The target is a DUF3299 domain-containing protein from Betaproteobacteria, possibly a single domain of it, and the binder is an 85-residue minibinder. All structures and binding effects here come from computation, not measurement.

Target sequence: MTTRRQVLRAGMLALGAPCAGIALAVDDAAPLRFADLYVGATFQEGVGAGPELKLSAKALALSGRRVTIVGFMDGILPRDGMYFMLIKEPSFLCPFHTVSFDWAGFVPIFVARPVEYVDGPVRVTGRFEAGRKTDEMGLVSHVRIYDAQLTRAR

Starting design: PTAKELIANADNLSAEEFKDAALELADEDVSKEDLREITKLLVQKLGPENPIYQEVLYIARATDDIEMIKQAIRSLAEEAERQAQ

Co-folded model of the target and the binder:
Amino acid sequence: MTTRRQVLRAGMLALGAPCAGIALAVDDAAPLRFADLYVGATFQEGVGAGPELKLSAKALALSGRRVTIVGFMDGILPRDGMYFMLIKEPSFLCPFHTVSFDWAGFVPIFVARPVEYVDGPVRVTGRFEAGRKTDEMGLVSHVRIYDAQLTRAR
Amino acid sequence: PTAKELIANADNLSAEEFKDAALELADEDVSKEDLREITKLLVQKLGPENPIYQEVLYIARATDDIEMIKQAIRSLAEEAERQAQ
Repeated sequence: MTTRRQVLRAGMLALGAPCAGIALAVDDAAPLRFADLYVGATFQEGVGAGPELKLSAKALALSGRRVTIVGFMDGILPRDGMYFMLIKEPSFLCPFHTVSFDWAGFVPIFVARPVEYVDGPVRVTGRFEAGRKTDEMGLVSHVRIYDAQLTRAR
Repeated sequence: PTAKELIANADNLSAEEFKDAALELADEDVSKEDLREITKLLVQKLGPENPIYQEVLYIARATDDIEMIKQAIRSLAEEAERQAQ
């Protein structure tokens, strides 16, 4: 005789007829790359010094949708693990001299549950939003991912 | 000025005045919480649309290392001087 929890999971999950509704949710995450975020985004020109960023047509179309993107966790992780910066290239120098001196080099990630630092490439999947926003920490972003889940990409 | 006095008086200071005071406080015995608030206010005064400032602010907000928070203030001041040229 199964326990209260195992019986309920077996009975309810055996009704997997709705799997058509739930099986596609993860598969519906659109691939996104850092190069897809902005029009003419280049890091070497120092062009990120103002509000003239132009989001790409792809970024605008994906706003409000689930996306999946590969990058690296910033080595500086917030105390509660509920928020981190996903960066285009790994940081192995002084944190104030990273290669992410352009908007196109980082994306703020907000997770539903605390994450620990993962060394190496990671895949982030969550709800993408495009548009300028200032959060309660005073951080400004033009793209961000909410309700995110993190997995290793290797 | 103390860190709390600087924070309380932020709206009455120019970006340059606030930056100079923040730099002096970065060498003093100031709490992490006050240093994080000073860093946020400094970015707001210098220009929050600069991605360099935003990355530095993220570090100051995320780290528990007081020396990193102090270095964030110094890095903001250095970058502001560079961009003023």

The binder meets the target mainly through its fourth helix, where P51, Q54, L57, Y58, I59 and A62 lie across a surface that includes the target's I76, P78, Y83, M85, W103 and L139. On loops at either end, binder E49 and D64 form salt bridges with the target's R132 and R79, respectively. Helix 3 reaches the target's M137 and G138, and helix 5 rests against its P95 and F96. Each trial edits the best design so far and is compared with it.

True or false: R36K+E49K would favor predicted binding to the target?

False; it is predicted to disfavor binding greatly, and the starting design stays. Binder E49 has a salt bridge with the target's R132 and hydrogen bonds to W103 and H142. Lysine gives these up and sets a positive charge beside R132. In helix 3, K36 leaves the vicinity of the target's R79 and finds no lasting partner. The charge reversal is the likelier culprit, though it is not tested alone.

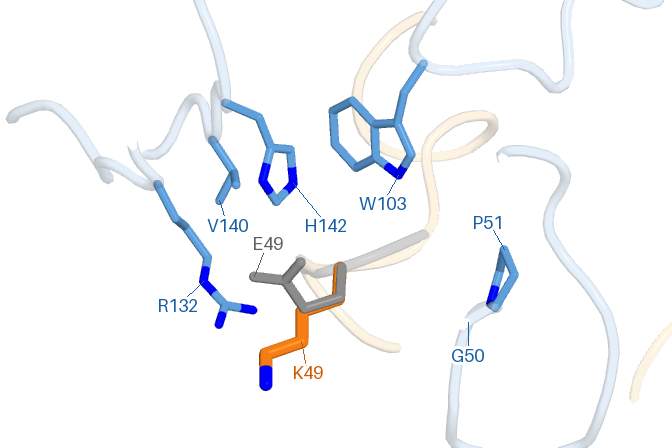
E49K near the target's W103, R132 and H142, with the old side chain gray, the new one orange and target residues blue. Each close-up shows one of several predicted models, with close polar atoms joined by dashes; the discussion ignores those that don't recur across predictions.

Does the P51A variant represent an improvement in predicted binding?

Yes, an improvement, and it becomes the best design so far. At the start of helix 4, proline touches the target's F101, D102 and W103. Alanine keeps the latter two and trades F101 for F106. The smaller side chain may let the helix settle differently against this aromatic patch.

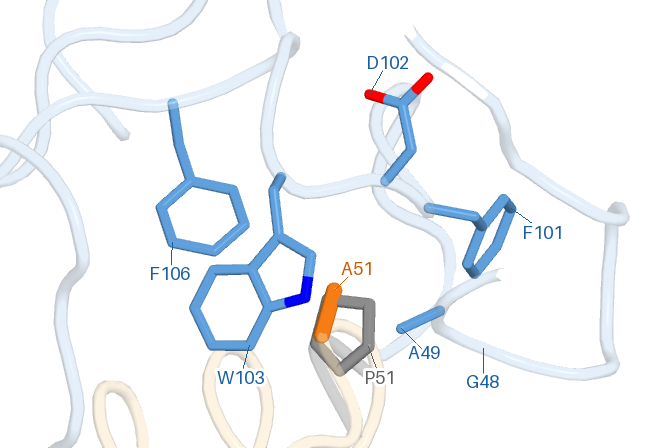
P51A with the target's F101, D102, W103 and F106.

How does D64Y+Q71V look for binding?

Poor; predicted binding deteriorates, and the edits are dropped. Tyrosine at loop position 64 still touches the target's R79 but cannot keep aspartate's salt bridge. Valine, like glutamine, meets the target's F96 from helix 5, while binder M68 loses touch with P95. The lost charge pair may contribute, but either edit could be responsible.

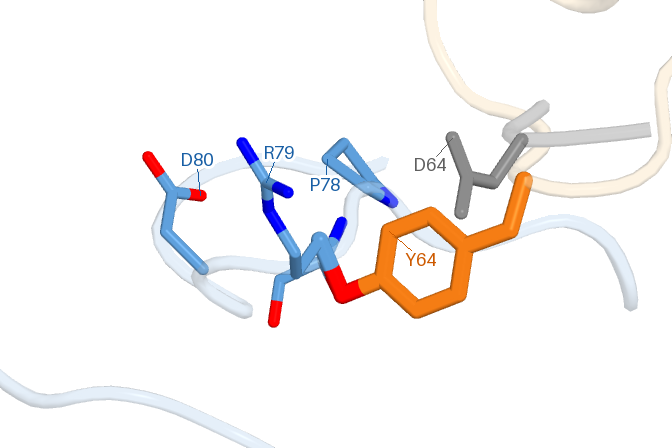
D64Y beside the target's P78, R79 and D80.

Is modelled binding better after E55R+V56Y, or not?

Better, yes, and both edits are carried forward. Glutamate at 55 in helix 4 only grazes the target. Arginine forms a salt bridge with the target's D74, hydrogen-bonds to the P95 backbone and lies against F101. Next door, tyrosine takes over valine's contact with the target's F96. A long positive side chain plausibly suits a spot with both an acid and an aromatic ring, although the pair shares the credit.

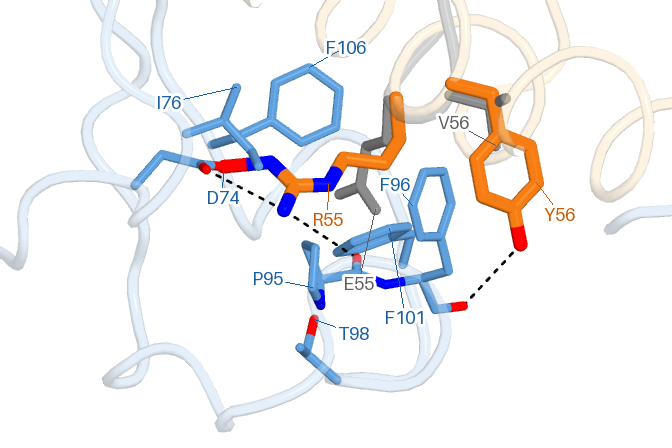
E55R+V56Y with the target's D74, P95, F96 and F101.

Up, down, or flat: predicted binding after E49Y+Q54M?

Flat, so neither edit is kept. Y49 gives up glutamate's salt bridge and hydrogen bonds but lies against the target's R132 and V140. In helix 4, M54 keeps glutamine's contacts with the target's W103, L139 and V140, without its hydrogen bond to the V140 backbone. Added nonpolar contact may offset the polar losses.

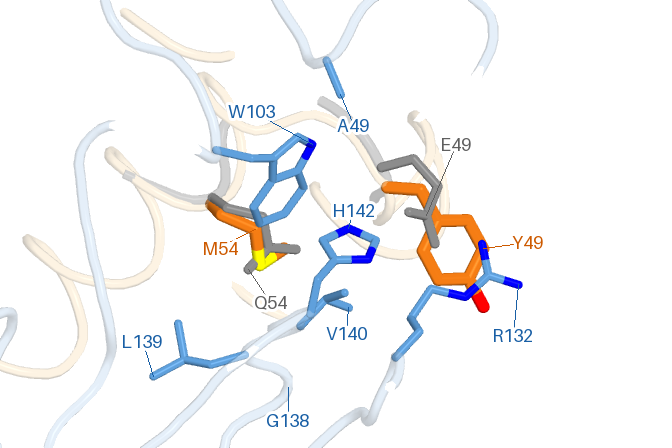
E49Y+Q54M among the target's W103, R132, L139 and V140.

True or false: Y58F would favor binding in the model?

False; predicted binding is essentially unaffected, and tyrosine stays. Binder Y58, in the middle of helix 4, hydrogen-bonds to the backbone of the target's I76 and M85. Phenylalanine loses those bonds and the contacts with D74 and F84, yet still nestles against I76, Y83 and M85. This suggests that the ring matters more than the hydroxyl.

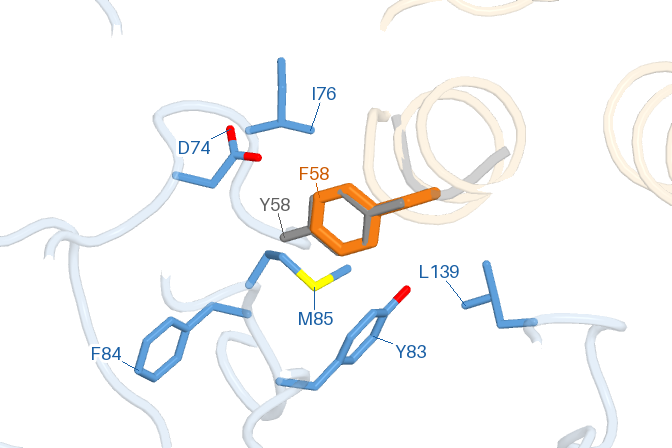
Y58F with the target's I76, Y83, F84 and M85.

Does the Q54E+E79P variant improve computed binding?

No, it is a regression and is set aside. E54 retains glutamine's contacts with the target's W103, L139 and V140, including the backbone hydrogen bond. Binder position 79 has no lasting partner before or after. The contacts do not explain the decline, though a charge among nonpolar groups or a proline within helix 5 could each be costly.

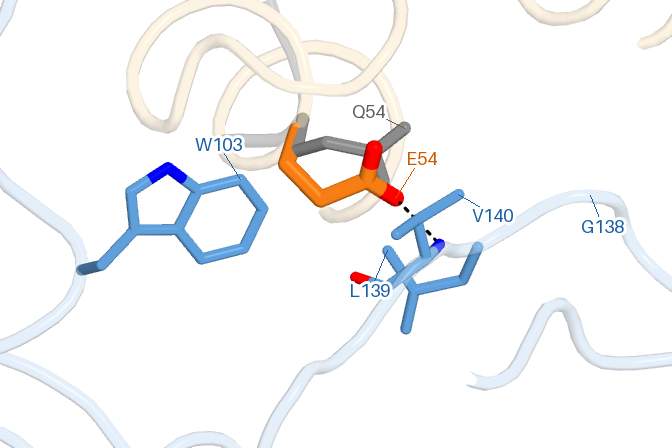
Q54E beside the target's W103, L139 and V140.

How does E49D+R61Q look for binding?

Promising: predicted binding improves, making this the best design so far. The shorter D49 keeps the salt bridge with the target's R132 while shedding glutamate's hydrogen bonds. In helix 4, Q61 preserves arginine's contact and hydrogen bond with the target's M137, removes a positive charge near R79 and gains a backbone hydrogen bond with that residue. Relief of repulsion is a plausible reason, but neither edit is isolated.

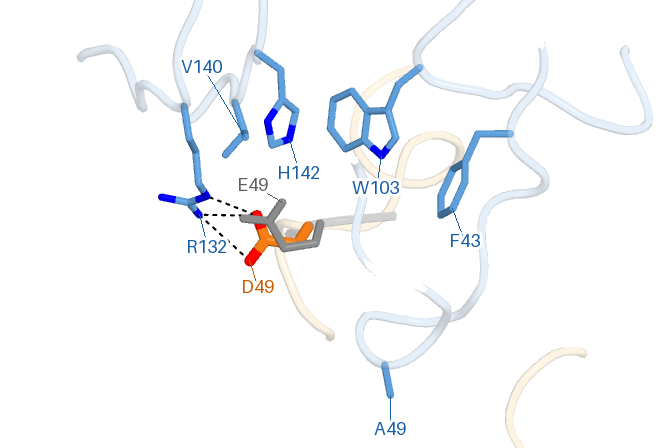
E49D with the target's W103, R132, V140 and H142.

Is predicted binding better after D49P+A72T, or not?

Not; it is worse, and both edits are discarded. P49 exchanges the salt bridge for nonpolar contact with the target's W103, R132 and V140. In helix 5, T72 rests against the target's F96, which alanine only brushes. Binder Q61 also loses its hydrogen bond to M137. Tyrosine at 49 was tolerated earlier without a salt bridge, so proline's rigidity or the threonine may be part of the problem.

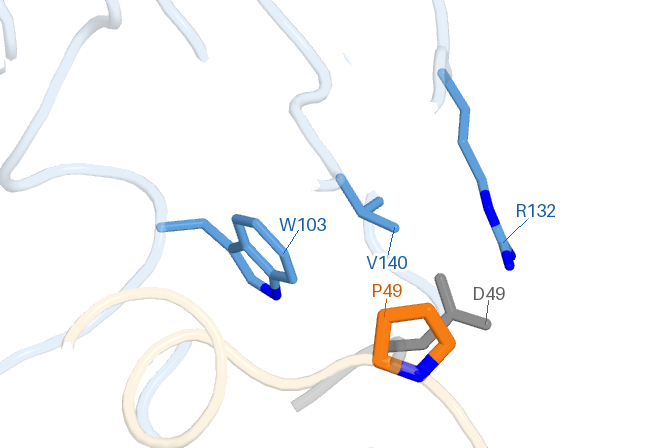
D49P against the target's W103, R132 and V140.

Up, down, or flat: modelled binding after Q54L+D64Y?

Down, so the design stays as it is. L54 touches the target's W103, L139 and V140 as glutamine does, but cannot hydrogen-bond to the V140 backbone. Y64 keeps aspartate's contact with the target's R79 and adds a hydrogen bond to its backbone. D64 has no salt bridge to lose in this design, and methionine at 54 was tolerated without the V140 bond, so side-chain shape may matter at either site.

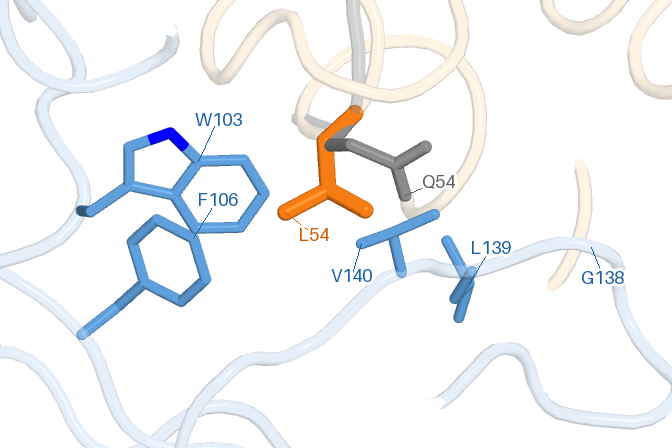
Q54L with the target's W103, F106, L139 and V140.

True or false: N50S+L57V would favor predicted binding?

False; it would disfavor it, and the pair is not kept. Loop position 50 only skims the target's W103 with either side chain. In helix 4, leucine spans the target's G138 and L139, whereas valine reaches only L139. Binder Y58 also loses L139, and Q61 its hydrogen bond to M137. Valine may be too short to hold this edge of the interface.

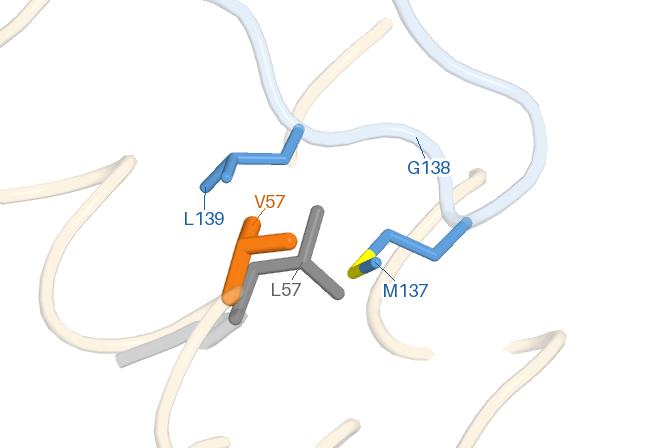
L57V beside the target's M137, G138 and L139.

Does the R36Y+Q54L variant represent an improvement in modelled binding?

No, a regression, so it is left behind. Y36 removes a positive charge near the target's R79 and hydrogen-bonds to the M137 backbone, while binder Q61 loses its own bond there. L54 adds contact with the target's F106 but again lacks the V140 hydrogen bond. Leucine has now accompanied a decline with different partners, which casts suspicion on it without isolating it.

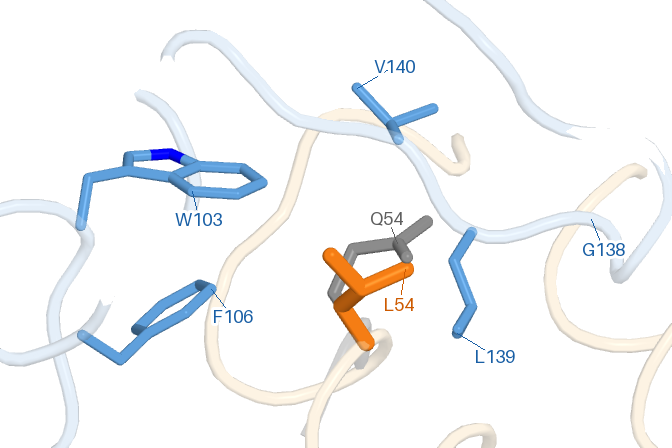
Q54L among the target's W103, F106, G138, L139 and V140.

How does R55D+A62E look for binding?

Very poor; predicted binding deteriorates sharply, and the edits are dropped. The variant cannot be placed reliably on the target, so its contacts are unknown. In the best design so far, R55 pairs with the target's D74, and A62 sits against P78 with a backbone hydrogen bond to R79. Aspartate would presumably repel D74, and glutamate may crowd the space that alanine fills.

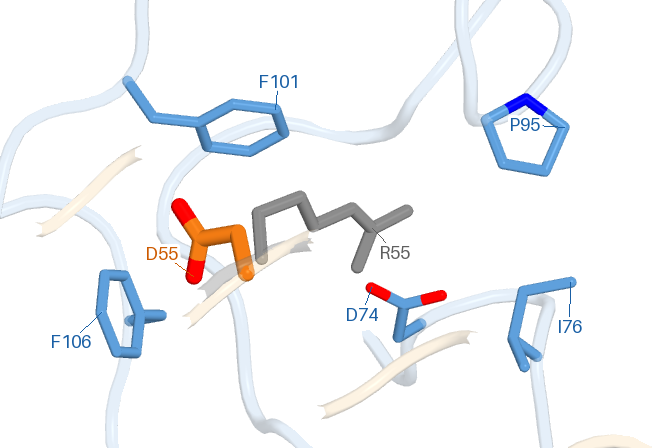
R55D laid onto the earlier design's pose, with the target's D74, P95 and F101.

Is computed binding better after Y58W+D64E, or not?

Not better; it is about the same, and neither edit is adopted. W58 gives up the target's I76 but hydrogen-bonds to D74 and adds P78 and F84 to its contacts with Y83, M85 and L139. The longer E64 forms a salt bridge with the target's R79. The pocket around 58 seems to accept a larger ring, though these new contacts bring no net gain.

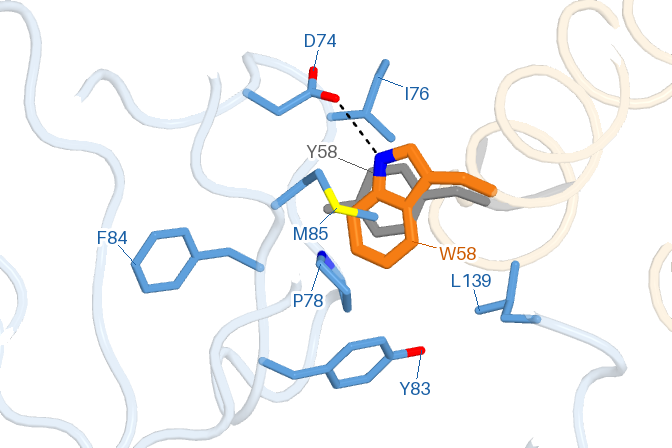
Y58W with the target's D74, P78, Y83, F84, M85 and L139.

Up, down, or flat: predicted binding after Y58H+Q83I?

Down, and the variant is set aside. H58 hydrogen-bonds to the target's Y83 and touches M85, P108 and L139, but no longer reaches I76. In helix 5, binder I83 loses the contact that glutamine makes with the target's V47. A smaller, more polar ring may suit the largely hydrophobic pocket less well, though the loss at 83 could also count.

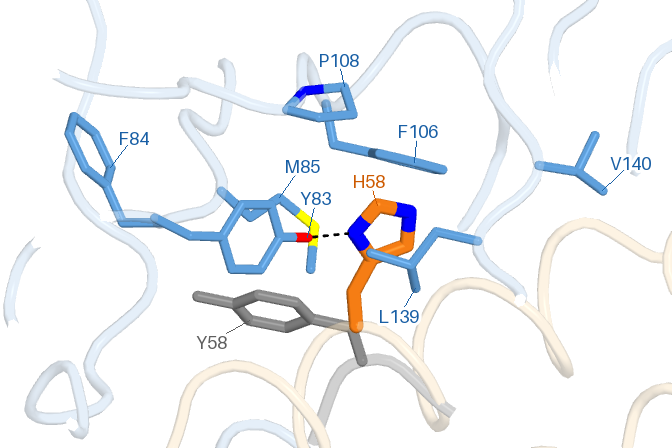
Y58H with the target's Y83, M85, P108 and L139.

True or false: Y58R+Q61M would favor modelled binding?

False; it would disfavor it, so Y58 and Q61 stay. R58 hydrogen-bonds to the target's Y83 and the V140 backbone, keeping M85 and L139 but leaving I76. M61 still touches the target's M137, without glutamine's hydrogen bonds to M137 and R79. Both a charge in the hydrophobic pocket and the missing bonds at 61 are plausible costs.

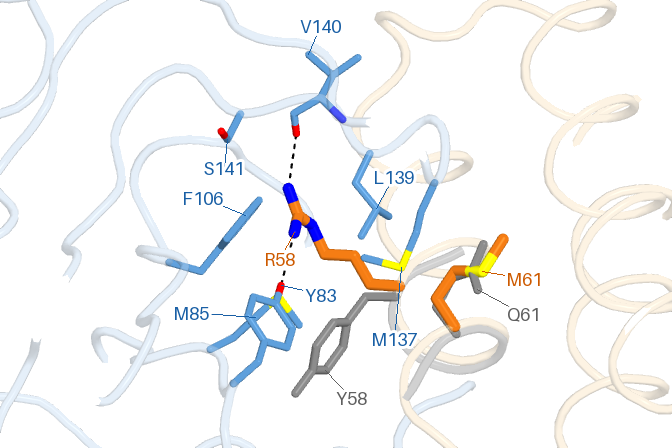
Y58R+Q61M with the target's Y83, M85, M137, L139 and V140.

Does the R55Q variant improve predicted binding?

No, it is a regression, and arginine stays. Glutamine still lies against the target's F101 and hydrogen-bonds to the P95 backbone, but the salt bridge with D74 is gone. Binder A51 also loses touch with the target's D102. This lone edit shows that arginine itself matters in the model, most likely through its charge.

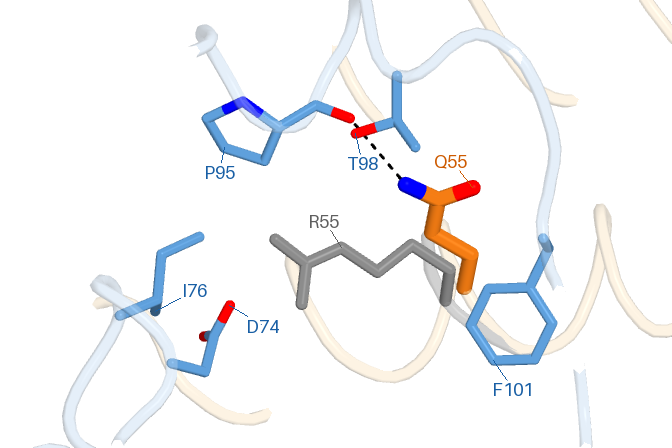
R55Q beside the target's D74, P95 and F101.

How does A51P+Y58F look for binding?

Unremarkable, with predicted binding about unchanged, so the edits are not kept. P51 keeps the target's W103 and swaps D102 for F43 and F101. F58 retains the target's I76, Y83 and M85, losing L139 and the hydrogen bond to I76. Phenylalanine again appears tolerated, while alanine's earlier advantage at 51 seems to depend on the surrounding residues.

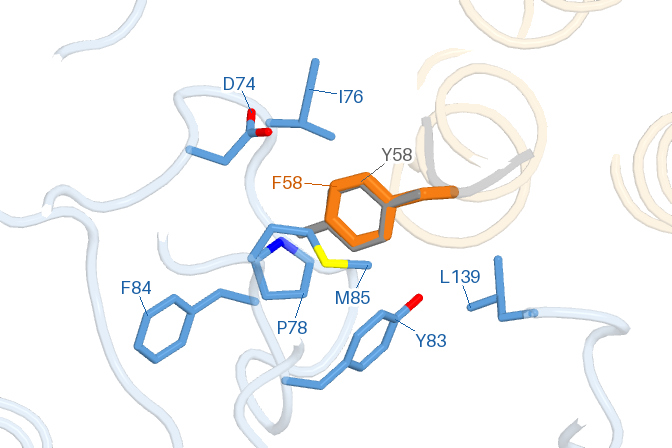
Y58F with the target's I76, Y83, M85 and L139.

The best design overall carries E49D+P51A+E55R+V56Y+R61Q. It is predicted to bind far better than the starting design, and its interface is modelled with confidence.

Final design: PTAKELIANADNLSAEEFKDAALELADEDVSKEDLREITKLLVQKLGPDNAIYQRYLYIAQATDDIEMIKQAIRSLAEEAERQAQ

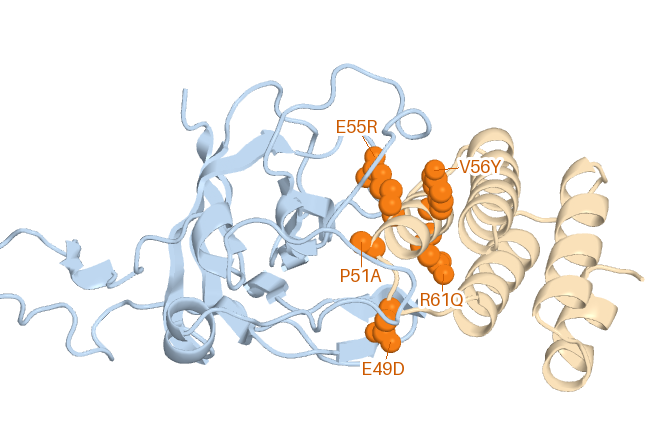
The whole final complex, with the target pale blue, the binder pale orange and side chains that differ from the start as orange spheres.

What does this target want from a binder?

The predictions favor an interface carried by helix 4. The clearest preference is arginine at 55, facing the target's D74 and F101. Position 58 does best with a large, mostly hydrophobic ring against the target's Y83 and M85: tyrosine, phenylalanine and apparently tryptophan all serve. Alanine at 51 helps in at least one setting.

On evidence from paired edits, the predictions also favor glutamine at 54 beside the target's W103 and V140, leucine at 57 against G138 and L139, and tyrosine at 56 against F96. Near the target's arginines, they favor aspartate at 49 facing R132, and neutral glutamine at 61, small alanine at 62 and an acid at 64 around R79.

The main thing to avoid is placing like charges together, as with lysine at 49 or aspartate at 55, each part of a large predicted loss. Proline at 49, leucine or glutamate at 54, valine at 57, histidine or arginine at 58 and tyrosine at 64 also accompany predicted declines, though none is tested alone.